A tryptophan, flanked by glycine and aspartate in a short loop between helices, marks this site on a DUF433 domain-containing protein from Planctomycetota. The binder is an antibody Fv. Every structure here is predicted, and every verdict on binding is computed from those structures, not measured.

Target: MTAAIIDRGRGPEIAGTRITVFDVLDYVQAGWDDKGIAVVLSLGTDQVRAAREYIENHPAEIQAGFQRIKERIGRGNPPEVQAKLAAARAKLRARLERARQNGGQGNGNAEHPG

Starting Fv: VH: QVQLVQSGAELKKPGSSVKVSCKASGYPSTFYNYNWVKQAPGQGLEWIGRIQQLIGETHYNQDFKDKATLTVDKSTNTAYMELSSLRSEDTAVYYCARLYNSSLKDWGQGTLVTVSS VL: DIQMTQSPSTLSASVGDRVTITCKASENDFFSVSWYQQKPGKAPKLLIYGDDDLHTGVPSRFSGSGSGTDFTLTISSLQPDDFATYYCGQYLGETLTFGQGTKVEVK

Structure prediction before any mutation:
């Protein structure tokens, strides 16, 4: 079964998770690819792709929903989003550092991110 | 469908400044991540920096941090790049492009800036 | 602070040839590589994103491959429309870096 987007009253979310399309949106806006988003949100790439496609196909809904969330609960304001992106980037960097320490002795033409 | 339309060619004297615009049209979105790219005559592509419209986040290539200033006007969906203290080495075509899914998906037509005494 | 090194700088080829362009990153990163085509006087166009995904409208003779630090763009059977300059690029989550370009020209 391909990943699905459903709505259980908190807006569109990835089926089988508590992760909304708006959680994914912060990374989409920052220009991240599906692989990076999948790692930081603990999702499959098919799930990230489904969320991205939903955003692309429902731009007015997503813009309105994001604005309502921002206004009511402060989610997505610039300092919070910047801190979230910085923490996510640090998590990816830490994974690369562990891979180099564990596998950097192999050969000079490959690193194993992970 | 995204289109990025840039302002026209500029002829400038050394020491002056120039402001290039990049208007998003056809599908306006507050989610755009605008990037600026320099291509000097006969040379390759050099990334200048980016600005995210919604949250105002900017990042610069260190080589351009004292040369370029990026801004966005949310009300018109227009990104701007200002180049200061122009020198002959700043003569180039400057592109704006939209970063999406870790790639520059949509490109403006380019703006030729010529710096000549 | 990743450098992207393309090879070769210039490549002479004939229609029908298999063309291979390589791009090497100075260090490994999680983010994927993209490939761009540029013709004289025109803006670059996206060809490949996500290392190996074709952008909409790009002919299937173009393919991307690679991982880690080594990436390849392949044109399986070069067509007249494919004589152009090709760039790799990598977005690093904050900044973006291009390779220096590969000009594919008629032999």
């Amino acid at each position: 079964m391909t990943a699905a987007i459903i709505d259980r009253g908190r807006g569109p979310e990835i089926a089988g998770t508590r992760i909304t399309v708006f959680d994914v949106l912060d990374y989409v806006q920052a220009g991240w690819d599906d692989k990076g988003i999948a790692v930081v949100l603990s999702l499959g790439t098919d799930q990230v792709r489904a969320a991205r496609e939903y955003i692309e196909n429902h731009p007015a809904e997503i813009q309105a929903g994001f604005q309502r969330i921002k206004e009511r609960i402060g989610r997505g304001n610039p300092p919070e989003v910047q801190a979230k992106l910085a923490a996510a980037r640090a998590k990816l960097r830490a994974r690369l550092e562990r891979a180099r320490q564990n596998g950097g002795q192999g050969n000079g033409n490959a690193e194993h991110p992970g | 469908q995204v289109q990025l339309v840039q302002s026209g060619a500029e002829l400038k004297k050394p020491g002056s400044s120039v402001k290039v615009s990049c208007k998003a049209s056809g599908y306006p979105s507050t989610f755009y991540n605008y990037n600026w790219v320099k291509q000097a005559p006969g040379q390759g592509l050099e990334w200048i920096g980016r600005i995210q419209q919604l949250i105002g986040e900017t990042h610069y290539n260190q080589d351009f941090k004292d040369k370029a200033t990026l801004t966005v006007d949310k009300s018109t969906n227009t990104a701007y790049m200002e180049l200061s203290s122009l020198r002959s080495e700043d003569t180039a075509v400057y592109y704006c492009a939209r970063l999406y899914n870790s790639s520059l998906k949509d490109w403006g037509q380019g703006t030729l800036v010529t710096v000549s005494s | 602070d990743i450098q992207m090194t393309q090879s070769p700088s210039t490549l002479s080829a004939s229609v029908g040839d298999r063309v291979t362009i390589t791009c090497k990153a100075s260090e490994n990163d999680f983010f994927s590589v993209s490939w761009y085509q540029q013709k004289p006087g025109k803006a670059p166009k996206l060809l490949i994103y996500g290392d190996d995904d074709l952008h909409t409208g790009v002919p299937s003779r173009f393919s991307g491959s690679g991982s880690g630090t080594d990436f390849t763009l392949t044109i399986s059977s070069l067509q007249p429309d494919d004589f152009a300059t090709y760039y790799c690029g990598q977005y690093l989550g904050e900044t973006l870096t291009f390779g220096q370009g590969t000009k594919v020209e008629v032999k």

Numbering runs sequentially along each chain. Binder residues are marked VH or VL, and unmarked residues belong to the target. Each design is compared with the parent, the best so far.

## Design 1

VL p.Phe30Val replaces a residue that lies against Leu92, Arg95 and Leu96 and bonds through its backbone to Lys35. The calculation sees little difference, and the parent stays. Valine trades those contacts for a backbone hydrogen bond to Arg100, so the ring seems dispensable.

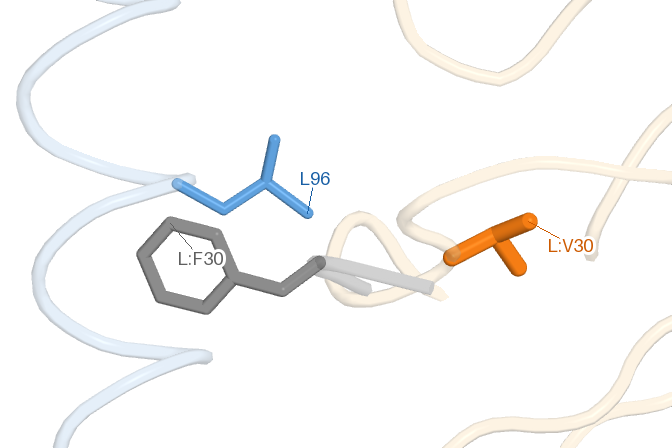
VL p.Phe30Val near Leu96, with the old binder overlaid on the new pose, the old side chain gray, the new orange and the target blue. Only one of the repeated predictions is pictured each time, with dashes for its possible hydrogen bonds; the description keeps to bonds found in a majority of the models.

## Design 2

VH p.Tyr27Leu and VH p.Leu99Gly alter residues resting on Pro59 and Gly31, respectively. The calculation strongly disfavors the pair. Neither replacement holds a contact, the pose shifts, and hydrogen bonds to the Ala30 backbone disappear. Either smaller residue may remove support.

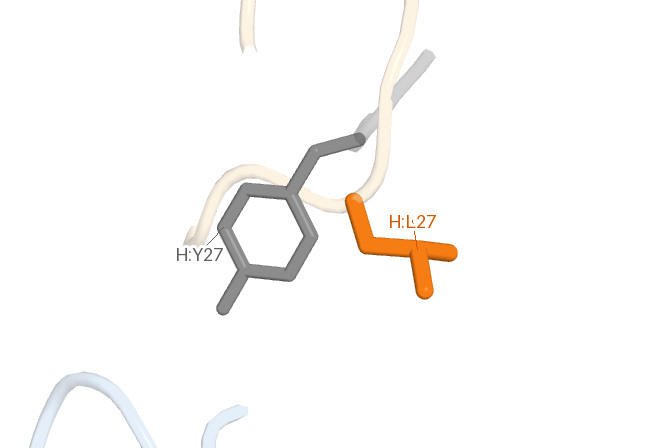
VH p.Tyr27Leu, old binder overlaid on the new pose, with no target residue near enough to draw.

## Design 3

VH p.Gln52Leu changes a side chain lying against Gln29. This design is favored by the calculation and becomes the parent. Leucine keeps that contact, while VH Ile55 gains Phe66 and VH Glu57 gains Pro78. A nonpolar residue may help settle CDR-H2 against these hydrophobic partners.

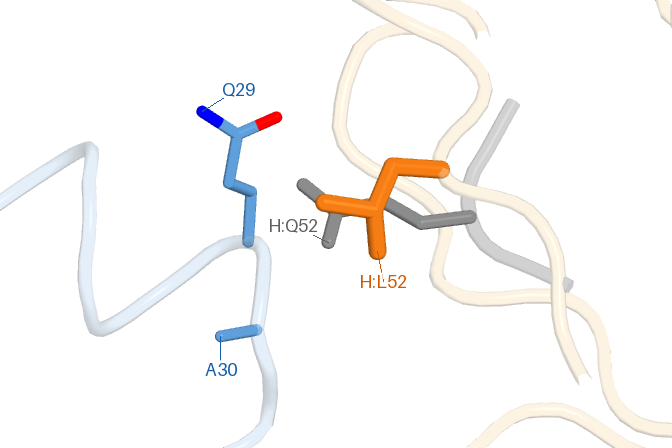
VH p.Gln52Leu beside Gln29 and Ala30.

## Design 4

The swaps are VH p.Pro28Asn, VH p.Asn101Arg and VL p.Glu94Asp. The old residues touch Pro59, touch Asp33 and graze Ala86, respectively. The calculation favors the trio, and all carry forward. VH Asn28 keeps Pro59, and VL Asp94 meets Leu85. VH Arg101 forms a backbone hydrogen bond with Gly31 and a salt bridge with Asp34, though it approaches the like-charged Arg52. The gain cannot be assigned to one swap.

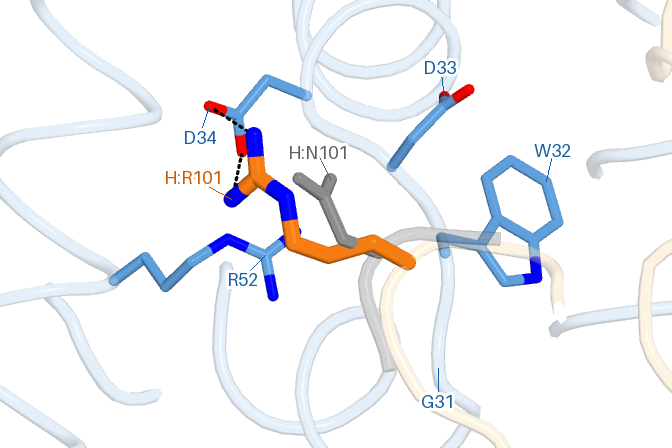
VH p.Asn101Arg with Gly31, Asp33, Asp34 and Arg52.

## Design 5

VH p.Glu57Tyr changes a residue that contacts Glu80 and bonds to the Val81 and Gln82 backbone. With it come VH p.Leu99Ser, at Gly31, and VH p.Ser102Thr, whose serine bonds to Gly31 and Asp33. The design is heavily disfavored. No reliable pose emerges, so contacts cannot identify the cause.

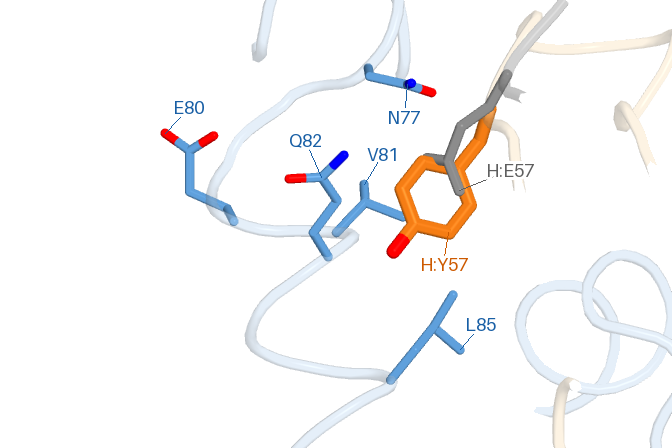
VH p.Glu57Tyr near Glu80, Val81 and Gln82.

## Design 6

VH p.Leu54Glu replaces a contact with Leu25 and Phe66, and VL p.Gly93Asn alters a backbone hydrogen-bond partner of Trp32. The calculation disfavors them. Glutamate keeps Phe66 and pairs with Lys70 but loses Leu25, while asparagine trades the Trp32 bond for contact with Arg89. The salt bridge apparently cannot offset the losses.

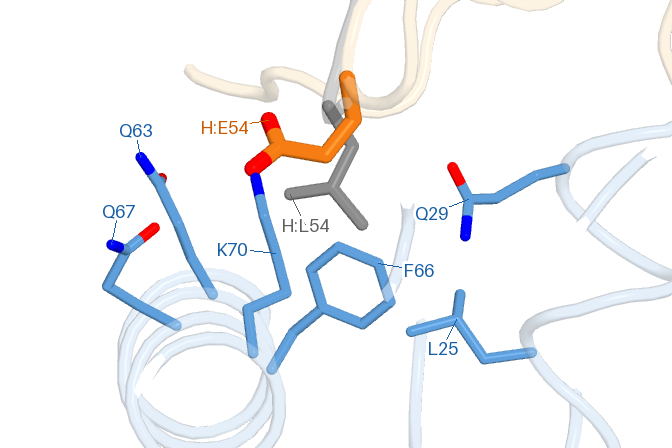
VH p.Leu54Glu among Leu25, Phe66 and Lys70.

## Design 7

VL p.Phe31Trp enlarges a ring touching Trp32, Arg89 and Leu92. VL p.Tyr91Leu removes another that meets Trp32 and bonds to the Ala30 backbone. Together they are disfavored. The new tryptophan contacts Pro113 instead, and leucine only brushes the loop. Losing both aromatic contacts with Trp32 is a plausible cost.

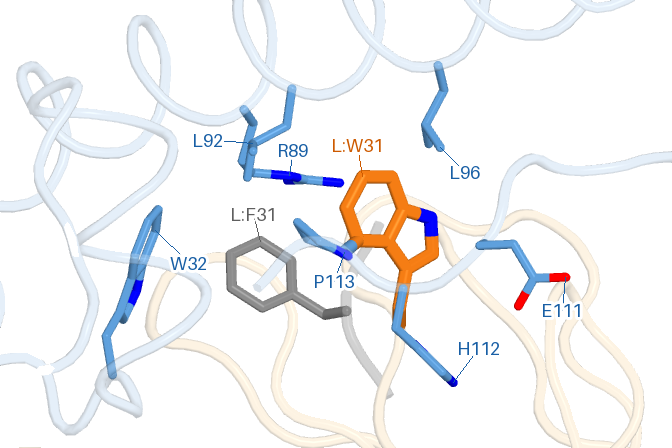
VL p.Phe31Trp with Trp32, Arg89, Leu92 and Pro113.

## Design 8

VH p.Phe31Pro removes a ring nestled among Leu25, Ile55, Pro59 and Ile62. VH p.Arg101Ile replaces the partner of Gly31 and Asp34. This combination is strongly disfavored by the calculation. Proline makes no lasting contact, and isoleucine retains only Asp33 and Arg52. Vacating the hydrophobic patch probably hurts, although the effects are not separated.

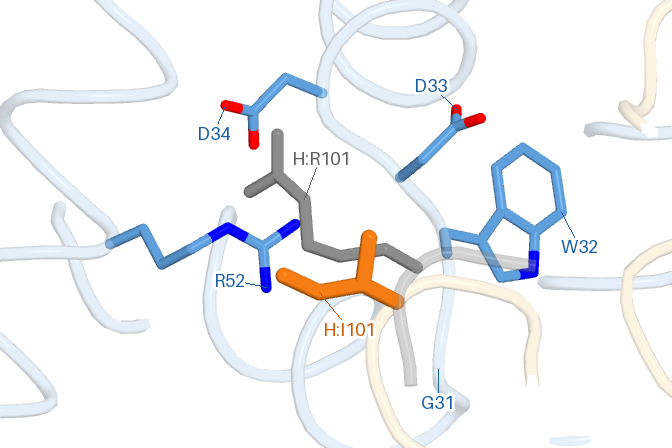
VH p.Arg101Ile beside Gly31, Asp33, Asp34 and Arg52.

## Design 9

VH p.Leu52Ile reshapes a contact with Gln29 and Val81, while VL p.Phe31Asn removes the ring at Trp32, Arg89 and Leu92. The calculation disfavors this design. Isoleucine keeps only Gln29, asparagine disengages, and VL Tyr91 and VL Gly93 also lose Trp32. Weaker engagement of that tryptophan may again contribute.

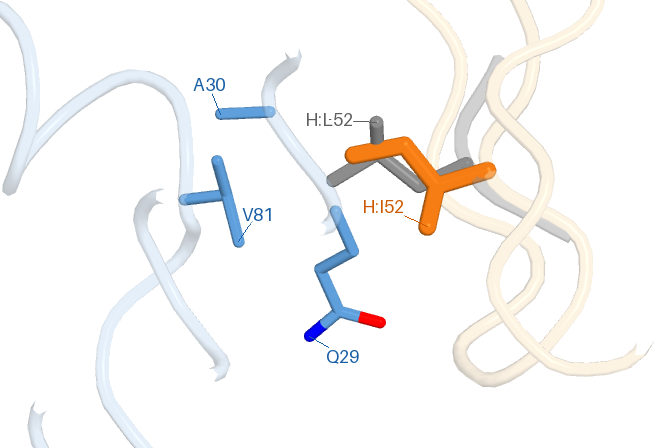
VH p.Leu52Ile near Gln29, Ala30 and Val81.

## Design 10

VH p.Glu57Arg reverses the charge beside Glu80, Val81 and Gln82. Alone, this swap is sharply disfavored. Arginine touches only Pro78, forming no salt bridge with Glu80, and neighboring VH Ile55 loses Val81. The long cationic side chain seems to fit this helix end poorly.

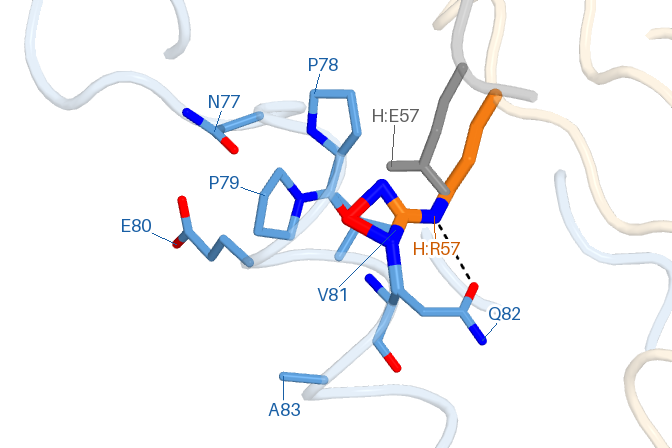
VH p.Glu57Arg with Pro78, Glu80, Val81 and Gln82.

## Design 11

VH p.Arg101Pro changes the residue bonded to Gly31 and Asp34, and VL p.Asp29Ile removes salt bridges with Arg89 and Arg93. The calculation disfavors the pair by a wide margin and finds no dependable pose. Proline lacks a backbone NH and may distort CDR-H3, but the lost charges could also matter.

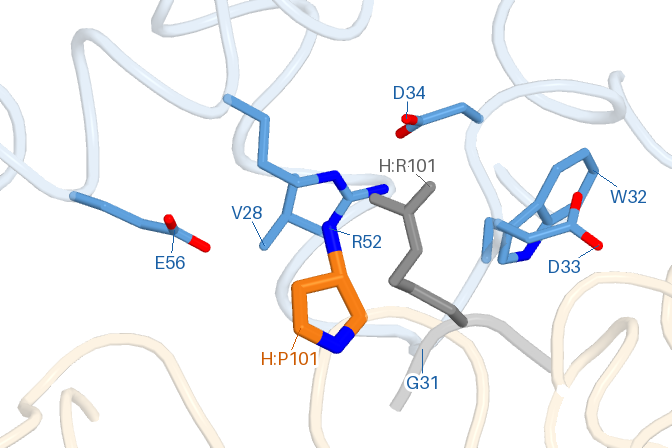
VH p.Arg101Pro near Gly31, Asp33, Asp34 and Arg52.

## Design 12

VH p.Glu57Met replaces the glutamate bonded to the Val81 and Gln82 backbone. VL p.Leu92Ser alters a residue whose backbone bonds to Arg89. The calculation favors the pair, making this the parent. Methionine lies along Pro78, Val81 and Gln82, while serine scarcely reaches Arg89. A flexible, uncharged chain may suit this partly hydrophobic surface, though neither swap is tested alone.

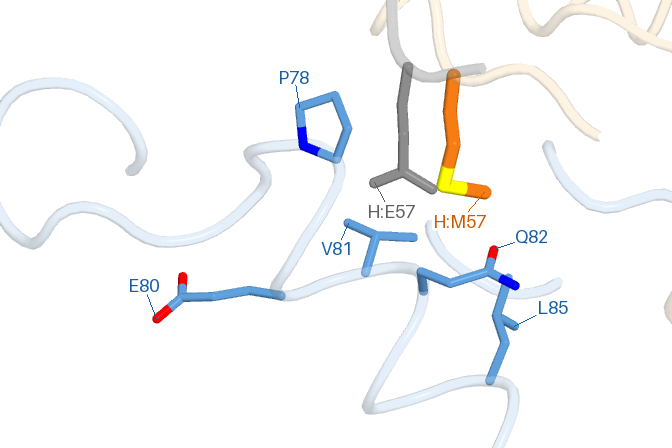
VH p.Glu57Met against Pro78, Val81 and Gln82.

## Design 13

VH p.Leu54Lys alters the contact with Leu25 and Phe66, VH p.Ile55Trp that with Gln29, Phe66 and Val81, and VL p.Asn28Gln that with Leu96. The set is strongly disfavored. Lysine loses Leu25 and approaches Lys70, tryptophan loses Phe66, and glutamine moves to Arg100. Charge repulsion and excess bulk are both plausible causes.

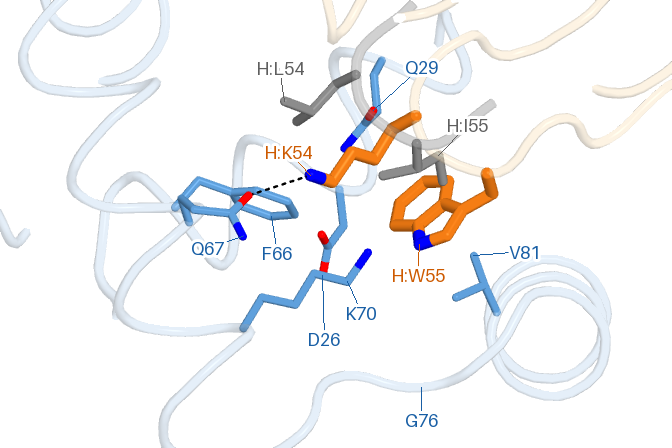
VH p.Ile55Trp and VH p.Leu54Lys with Gln29, Phe66, Lys70 and Val81.

## Design 14

VH p.Ile55Phe puts a ring where isoleucine meets Gln29, Phe66 and Val81. The calculation disfavors it. Phenylalanine keeps those partners and adds Asp26, while VH Ser102 loses its packing against Asp33. The contacts offer no clear explanation, though the added bulk may fit less well.

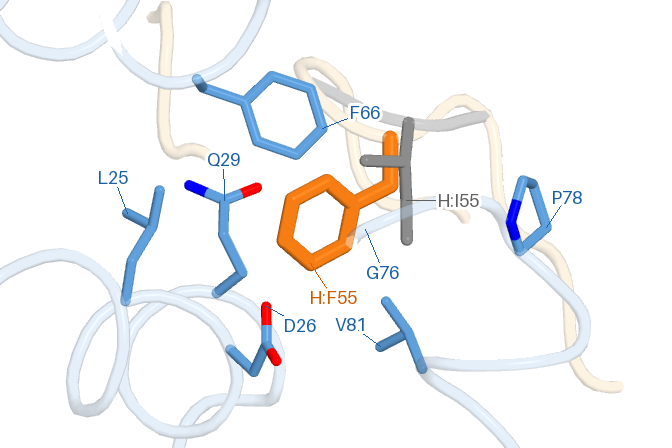
VH p.Ile55Phe among Asp26, Gln29, Phe66 and Val81.

## Design 15

VH p.Arg101Gln removes the charge that pairs with Asp34 and sits near Arg52. The calculation is essentially indifferent, so the parent stands. Glutamine keeps the Gly31 backbone bond and the contacts with Asp33 and Arg52. Relief from repulsion may balance the lost salt bridge.

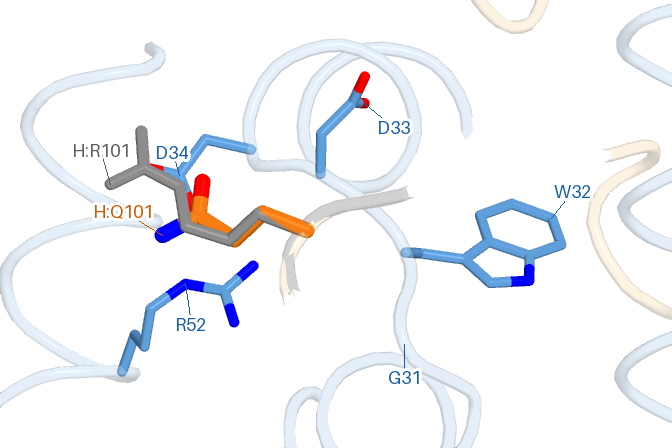
VH p.Arg101Gln beside Gly31, Asp33, Asp34 and Arg52.

## The best design

Design 12 is the overall best, strongly favored over the start and with a confidently predicted interface. It carries VH p.Pro28Asn, p.Gln52Leu, p.Glu57Met and p.Asn101Arg, plus VL p.Leu92Ser and p.Glu94Asp.

Final Fv: VH: QVQLVQSGAELKKPGSSVKVSCKASGYNSTFYNYNWVKQAPGQGLEWIGRILQLIGMTHYNQDFKDKATLTVDKSTNTAYMELSSLRSEDTAVYYCARLYRSSLKDWGQGTLVTVSS VL: DIQMTQSPSTLSASVGDRVTITCKASENDFFSVSWYQQKPGKAPKLLIYGDDDLHTGVPSRFSGSGSGTDFTLTISSLQPDDFATYYCGQYSGDTLTFGQGTKVEVK

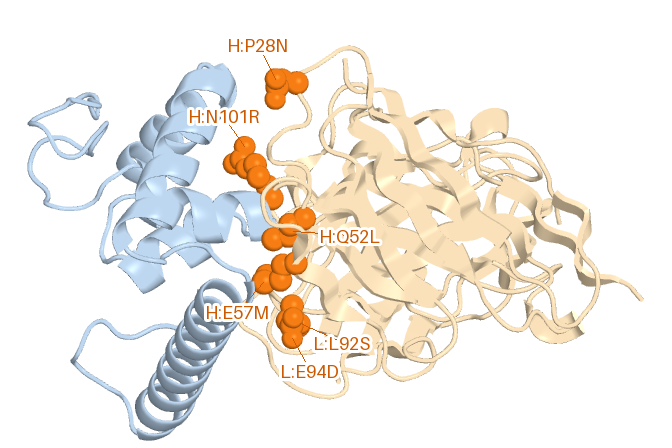
The final complex, with the target pale blue, the binder pale orange and side chains changed from the start as orange spheres.

The predictions favor hydrophobic cover for the target's helices: VH Phe31 on Leu25, Ile55, Pro59 and Ile62, and VH Leu52, Leu54, Ile55 and Met57 across Gln29, Phe66 and Val81. At the Gly31–Asp33 loop, they favor keeping VH Leu99, backbone hydrogen bonds from VH 101, VH Ser102 and VL Gly93, and the rings of VL Phe31 and VL Tyr91. VH 101 accepts arginine or glutamine, and VL 30 tolerated valine in the starting design.

The clearest swaps to avoid, each disfavored alone, are phenylalanine at VH 55 and arginine at VH 57. Charge at VH 54, proline at VH 31 or VH 101, small residues at VH 99 and replacement of VL Phe31 also look unfavorable in the predictions, but appear only alongside other swaps.